Binder design against a coenzyme Q-binding protein COQ10 START domain-containing protein from the Terrabacteria group

Target sequence: MGQRLQEDGIHVTETVTIWRPVTQVYAFWRDFSNLPQIMRHLERVDVLDERHSHWVAKAPAGTTVEWDAEIVADRPDELITWRSREGTGVENAGAVHFNALPGGQGSEVRVELQYNPPGGAVGAAVAKLFGEEPRQQVQEDLHRFKKMMENGKAI

Starting minibinder sequence: DDYSEEEEADAARRLYRYLARRYGLELEVFLAIFFRFLRETGADRASAEDYWEYLRRTFPGFPPEDPEEAERLRRYALGAFRFLYRAYRR

Here is the predicted structure of the unmutated complex.
């Protein structure tokens, strides 16, 4: 077993069908500067180079929550994975799986997100207590992404 | 399973939901702010009252002006600290 993106902690997996060719959907995700249009909690993502980016989350005025991330795997039209490196946020990782639907006019997109708060039992306690909130937030983000891709509008 | 622990968990949920509704805060950011608080204060020295004051300094216009609502949120913050801190130490 090689390096896994998943560790003990908070895990969310959600899937959406987008009626656009997989090449378009992948290309949008691969440019990480687009991610704030998908993930509403992000203020901005600055692309630093082919594999590195700096992420800034929305936070109360006068404060910032930010971190660097590295793309770990990138298989065009199939898979993007990344993980956080350093920053003031909770350690996190993600994977996006892309599958072309029959006929080539649609895509299935499966997103896996993982957060690893510091401390021995925090991930399990938070997952038990708040499991619906992060799942619902990701569902809403993916629904918005679907609508944006299908209608050609950015939100 | 302690009633106090259940009340602390409920307090954490209620605090989070208030901040999420009022400030658009997502859970990841809520947690990040808590752990930034621990780092800045010193995890061995941090108290529930320190966390309440940290929230007041961090969120504009917090707590609300209504004294009853403010006191309710204060109690939620104290409970939320105890819930998260206990889990952190486990």
């Amino acid at each position: 077993m090689g390096q896994r993106l998943q560790e003990d902690g908070i895990h969310v997996t959600e899937t959406v069908t987008i009626w656009r060719p997989v090449t378009q959907v992948y290309a949008f995700w691969r440019d990480f500067s687009n991610l704030p249009q998908i993930m509403r909690h992000l203020e901005r993502v600055d692309v630093l180079d082919e594999r590195h980016s700096h992420w800034v989350a929305k936070a109360p005025a006068g404060t910032t929550v930010e971190w660097d991330a590295e793309i770990v795997a990138d298989r065009p039209d199939e898979l993007i994975t990344w993980r956080s490196r350093e920053g003031t946020g909770v350690e996190n990782a993600g994977a996006v799986h892309f599958n072309a639907l029959p006929g080539g006019q649609g895509s299935e997109v499966r997103v896996e997100l993982q957060y690893n708060p510091p401390g021995g039992a925090v991930g399990a306690a938070v997952a038990k207590l708040f499991g619906e909130e992060p799942r619902q937030q990701v569902q809403e983000d993916l629904h918005r992404f679907k609508k944006m891709m299908e209608n050609g509008k950015a939100i | 399973d302690d009633y106090s622990e259940e009340e602390e968990a409920d307090a954490a949920r209620r605090l989070y939901r208030y901040l999420a509704r009022r400030y658009g805060l997502e859970l990841e950011v809520f947690l990040a702010i808590f752990f930034r608080f621990l780092r800045e204060t010193g995890a061995d020295r941090a108290s529930a009252e320190d966390y309440w004051e940290y929230l007041r300094r961090t969120f504009p216009g917090f707590p609300p002006e209504d004294p009853e609502e403010a006191e309710r949120l204060r109690r939620y913050a104290l409970g939320a600290f105890r819930f998260l801190y206990r889990a952190y130490r486990r």

All structures and binding outcomes here are computed predictions, and none comes from an experiment.

1. With Tyr88Pro, binding is expected to decrease relative to the running best, for now the starting design. Tyr88, in the binder's fourth helix, rests against Pro118 in a target loop, and the variant cannot be placed on the target with confidence. Proline gives up the aromatic ring and lacks the backbone NH used in helical hydrogen bonding, so either loss could matter.

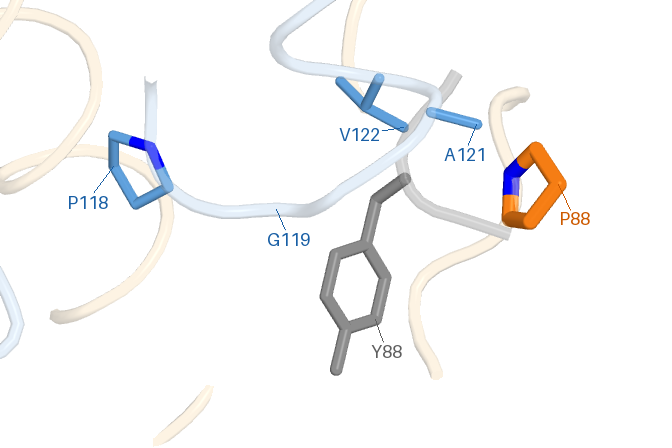
Tyr88Pro near target Pro118, Gly119, Ala121 and Val122, with the old side chain gray, the new one orange and the target's residues blue. Only one of the repeated predictions is pictured each time, with dashes for its possible hydrogen bonds; a bond that most other predictions lack is treated as absent in the text.

2. Glu26Arg with Val29Ala gives a worse predicted binder. In a binder loop, Glu26 hydrogen-bonds to target His41 but lies near the like-charged Asp141. Arginine keeps that bond, adds one to Gln137 and forms a salt bridge with Asp141. In the second helix, however, Val29 packs against target Ala59, whereas alanine only grazes Val65. Binder Tyr88 also leaves Pro118. Lost packing may outweigh the better charge pairing, but the replacements cannot be judged separately.

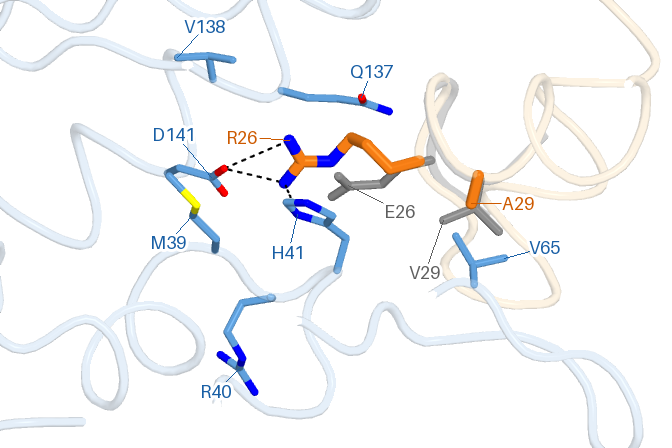
Glu26Arg and Val29Ala, with target Arg40, His41, Val65, Gln137 and Asp141.

3. Versus the running best, Arg13Tyr is predicted to bind worse. Arg13, in the binder's first helix, lies against target Leu129 and Phe130. An aromatic ring might seem suited to these hydrophobic neighbors, yet no reliable binding mode emerges. Arginine's flexible chain may settle along this surface in a way that a rigid ring cannot.

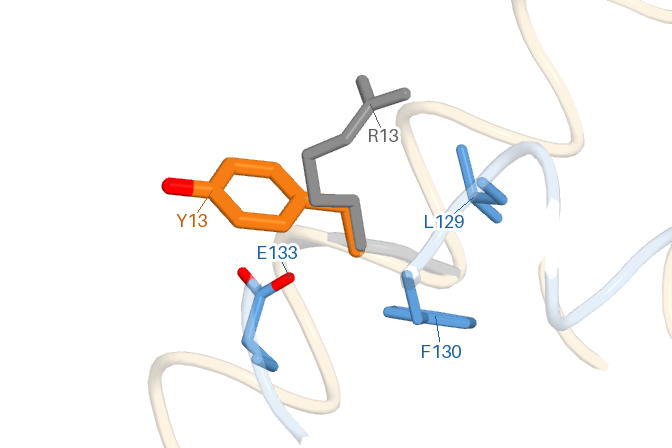
Arg13Tyr laid onto the earlier design's pose, beside target Leu129, Phe130 and Glu133.

4. What Leu27Phe and Arg36Glu do together is sharply reduce predicted binding. Both sit in the binder's second helix, where Leu27 nestles against target Val126, Phe130 and Pro134, and Arg36 touches Thr63. The variant's placement is too uncertain to describe new contacts. Phenylalanine could crowd the leucine's site, while glutamate shortens the other side chain and reverses its charge; either or both may be responsible.

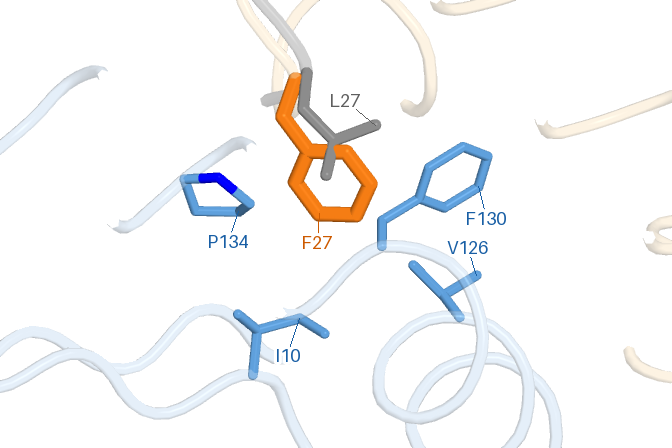
Leu27Phe, with target Ile10, Val126, Phe130 and Pro134.

5. For Leu27Arg, the prediction is greatly weakened binding relative to the running best. Again the model finds no convincing arrangement of the complex. Arginine would bring a charge to the nonpolar patch of target Val126, Phe130 and Pro134, where shedding its water is costly. This single replacement suggests that leucine's hydrophobic fit is important.

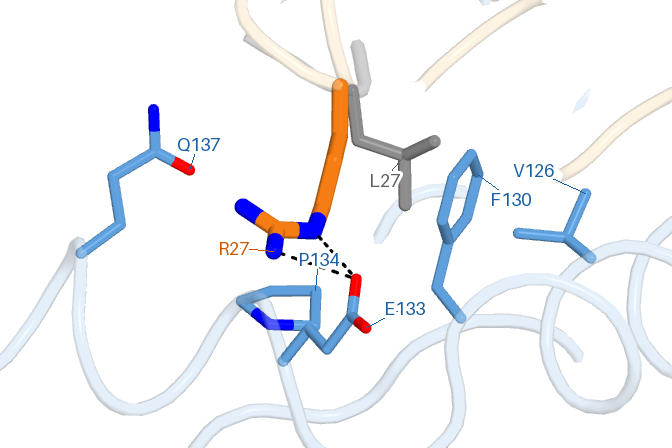
Leu27Arg, with target Val126, Phe130, Glu133, Pro134 and Gln137.

6. The predicted outcome of Ala87Lys for engagement of the target is essentially no change. Ala87, in the binder's fourth helix, touches target Val122. Lysine also reaches Ala121 and Ala125, but binder Arg90 loses its contact with Ala121. The position appears to have room for a long side chain, with gain and loss perhaps cancelling. Alanine stays.

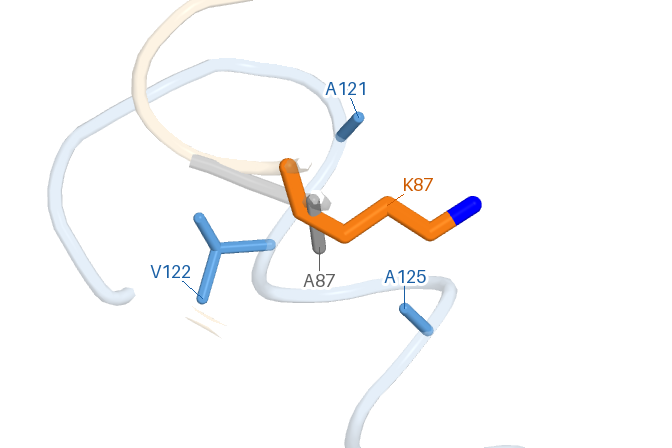
Ala87Lys, with target Ala121, Val122 and Ala125.

7. With Glu28Lys, binding is expected to stay about level with the running best. Glu28, in the binder's second helix, hydrogen-bonds to target Asn92 and leans on Tyr115. Lysine gives up the Asn92 bond, packs against Trp67 and Tyr115, and makes a hydrogen bond with Tyr115 that involves the backbone. These substitute contacts may explain why reversing the charge is tolerated. The starting design remains the running best.

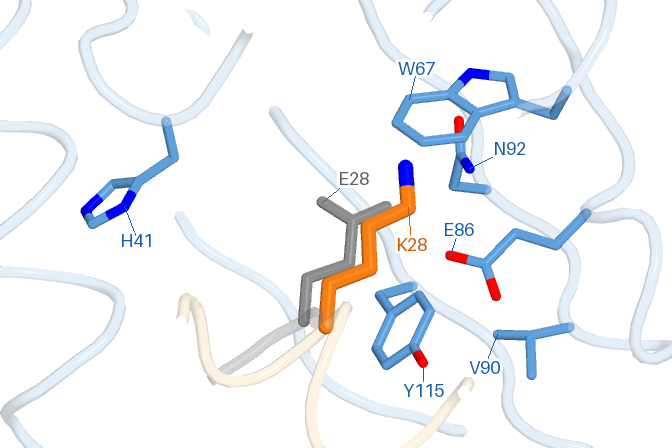
Glu28Lys, with target Trp67, Glu86, Asn92 and Tyr115.

8. Leu84Ile gives a better predicted binder. Leu84, in the binder's fourth helix, only brushes target Val122 and Val126, and isoleucine brushes just Val122. Elsewhere, binder Ala32 gains contact with target Thr88, while binder Thr58 leaves Pro60. The direct contacts do not explain the gain; the different branching may subtly adjust how the binder's helices sit. Ile84 is carried forward in the new running best.

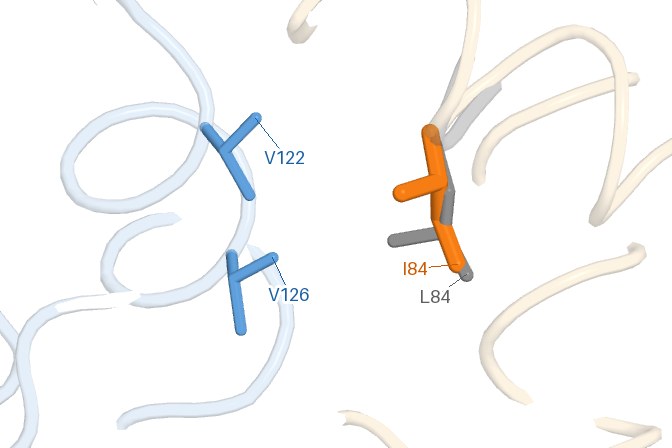
Leu84Ile, with target Val122 and Val126.

9. Versus the running best, Arg36Trp is predicted to bind worse. Binder Arg36 now hydrogen-bonds to the backbone of Thr64 in a target loop, whereas tryptophan scarcely reaches that residue. Binder Ala32 also loses target Thr88, and new hydrogen bonds from binder Arg13 and Tyr16 do not rescue the variant. An exposed loop backbone probably suits a long, flexible hydrogen-bond donor better than a bulky ring.

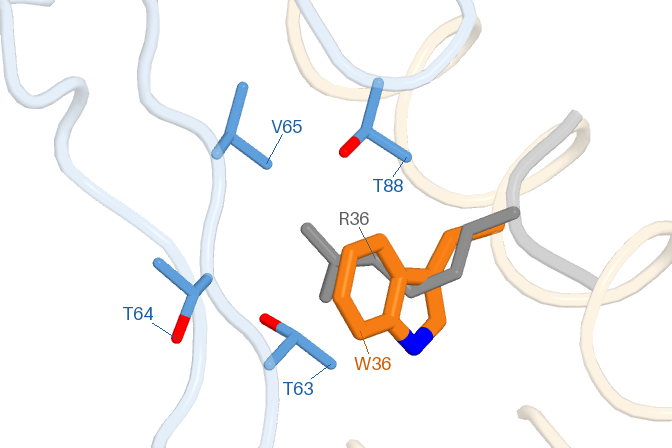
Arg36Trp, with target Thr63, Thr64, Val65 and Thr88.

10. What Val29Pro does is reduce predicted binding. Binder Val29 packs against target Val65 in the running best, and proline keeps this contact while adding Ala57. Binder Glu26 even gains a salt bridge with target Arg40, although binder Ala9 loses Leu129. The contacts offer no clear explanation; proline may fit less well or constrain the early part of the second helix.

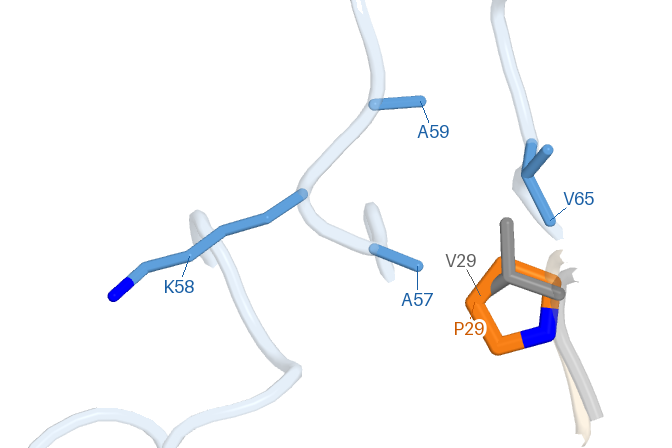
Val29Pro, with target Ala57, Lys58, Ala59 and Val65.

11. For Val29Leu, the prediction is weakened binding relative to the running best. Like proline, leucine touches target Ala57 as well as Val65. Binder Leu31 and Ile33 pick up contacts with target Tyr115 and Thr63, respectively, while binder Ala32 loses Thr88. Since both proline and leucine fall short, this site may favor valine's particular branched shape over extra reach. Val29 stays.

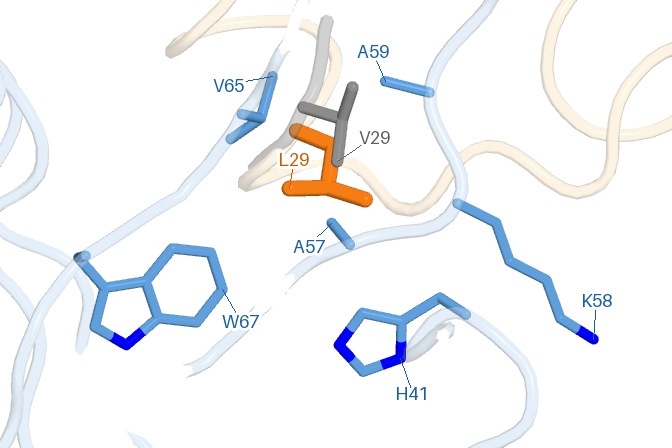
Val29Leu, with target His41, Ala57, Ala59, Val65 and Trp67.

12. The predicted outcome of Glu26Leu for engagement of the target is a loss. In the running best, binder Glu26 lies against target His41 and Gln137; leucine keeps only His41. The binder also shifts, separating its Leu27 from target Val126, its Glu28 from packing on Asn92 and its Ala32 from Thr88. Glutamate may help position the adjoining helix, and a purely hydrocarbon side chain seems a poor match for these polar neighbors.

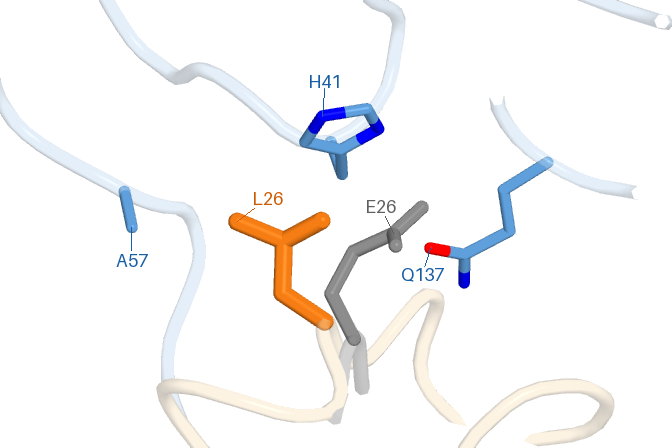
Glu26Leu, with target His41, Ala57 and Gln137.

13. With Glu28Asp and Ile84Met together, binding is expected to fall far below that of the running best. Binder Glu28 hydrogen-bonds to target Asn92 and packs against Tyr115, while binder Ile84 lightly touches Val122. No dependable pose is found for the variant. Aspartate may lack the reach of glutamate or lysine, and flexible methionine may undo the packing that isoleucine provides, but their effects are not separated.

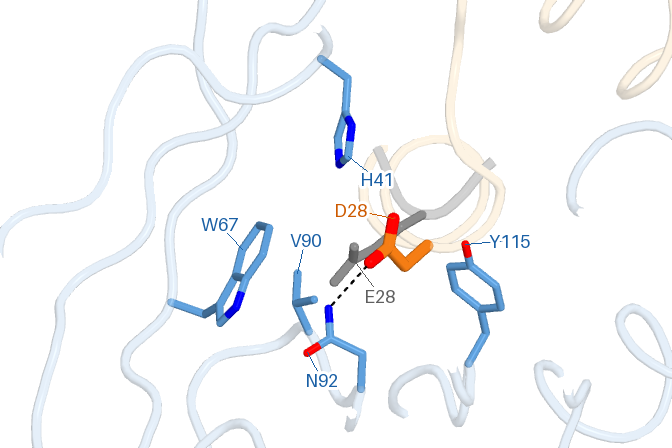
Glu28Asp, with target His41, Trp67, Val90, Asn92 and Tyr115.

14. Ala12Phe gives a better predicted binder. From the binder's first helix, Ala12 hardly reaches target Leu129 and Phe130. Phenylalanine packs against both and against Val126, with no other contact changes noted. The ring probably fills vacant space over this hydrophobic helical surface, shielding more of it from water. Phe12 joins Ile84 in the running best.

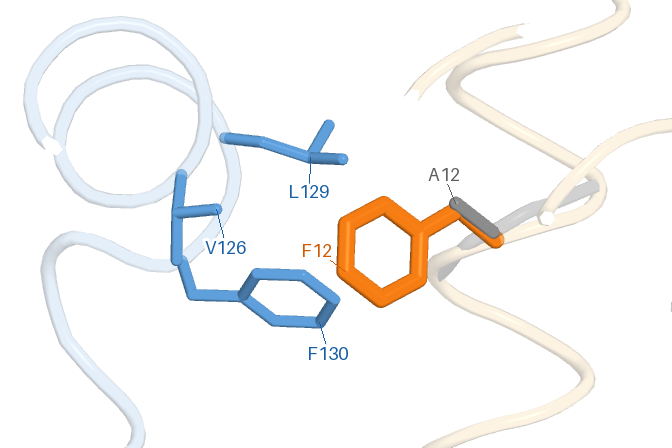
Ala12Phe, with target Val126, Leu129 and Phe130.

15. Versus the running best, Ala32Asn with Ala87Gln is predicted to bind better. In the binder's second helix, Asn32 trades alanine's contact with target Thr88 for Val65 and Val90. Gln87 keeps target Ala121 and Val122 and extends to Ala125. Binder Val29 and Ile33 also gain His41 and Pro60, respectively. These neutral amides seem to help by filling space, though neither can take the credit alone, and lysine made similar contacts at position 87 without a gain. Both are carried forward.

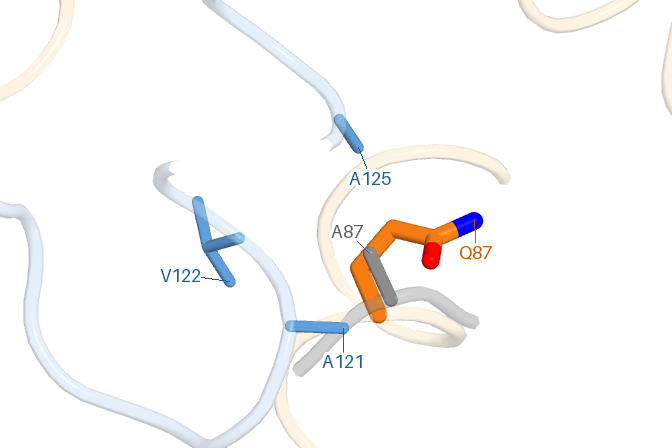
Ala87Gln, with target Ala121, Val122 and Ala125.

16. What Arg36Glu and Tyr88Asn do together is reduce predicted binding. Binder Arg36 hydrogen-bonds to target Thr63 and the Thr64 backbone, whereas glutamate, which cannot donate such bonds, finds no stable partner. Binder Tyr88 covers target Pro118 and Gly119, while the smaller asparagine merely skims Val122. Binder Phe12 also loses Val126, and Glu26 its bond to His41, despite some new packing elsewhere. Either replacement could contribute, and neither is kept.

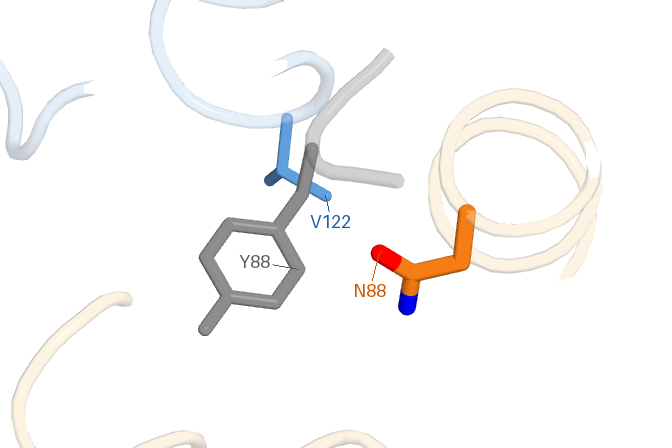
Tyr88Asn near target Val122, with the old binder laid onto the new pose.

The best design overall is variant 15, which carries Ala12Phe, Ala32Asn, Leu84Ile and Ala87Gln. It is predicted to bind far better than the starting design, and its interface is modelled with confidence.

Final sequence: DDYSEEEEADAFRRLYRYLARRYGLELEVFLNIFFRFLRETGADRASAEDYWEYLRRTFPGFPPEDPEEAERLRRYALGAFRFIYRQYRR

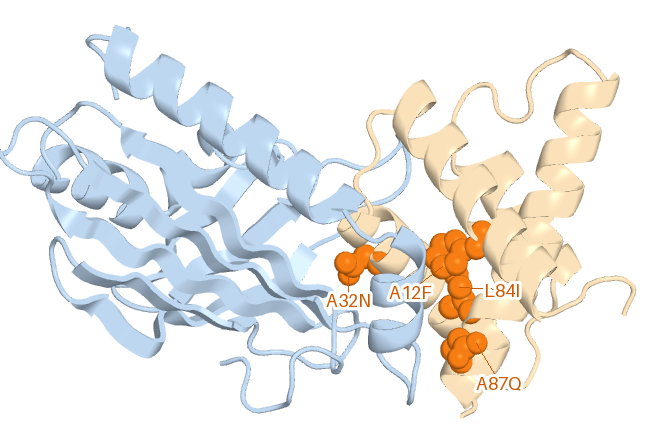
The final complex, with the target pale blue, the binder pale orange and the side chains that differ from the start shown as orange spheres.

Against this target, the predictions favor close hydrophobic packing on the helical surface formed by Val122, Ala125, Val126, Leu129 and Phe130. The binder supplies an aromatic ring at position 12 and leucine at 27, supported by Leu31, Phe35, Phe83 and the flexible chain of Arg13. Isoleucine is preferred to leucine at 84, although it has little direct contact. Binder Phe35 and Tyr88 cover the target loop around Pro118.

Around that patch, the predictions favor polar side chains with enough reach: binder Arg36 for target Thr63 and Thr64, Glu26 for His41, and glutamate or lysine at 28 beside Tyr115. Binder Tyr16 and Arg17, never varied, pair with target Gln137 and Glu133. Compact valine suits position 29, and Asn32 and Gln87 are favored as a pair.

The predictions argue against arginine at binder position 27, bulky rings at 13 or 36, leucine at 26 or 29, and proline at 29 or 88. Phe27, Asp28, Ala29, Arg26, Glu36, Met84 and Asn88 appear only in unfavorable combinations, so the case against each is less certain.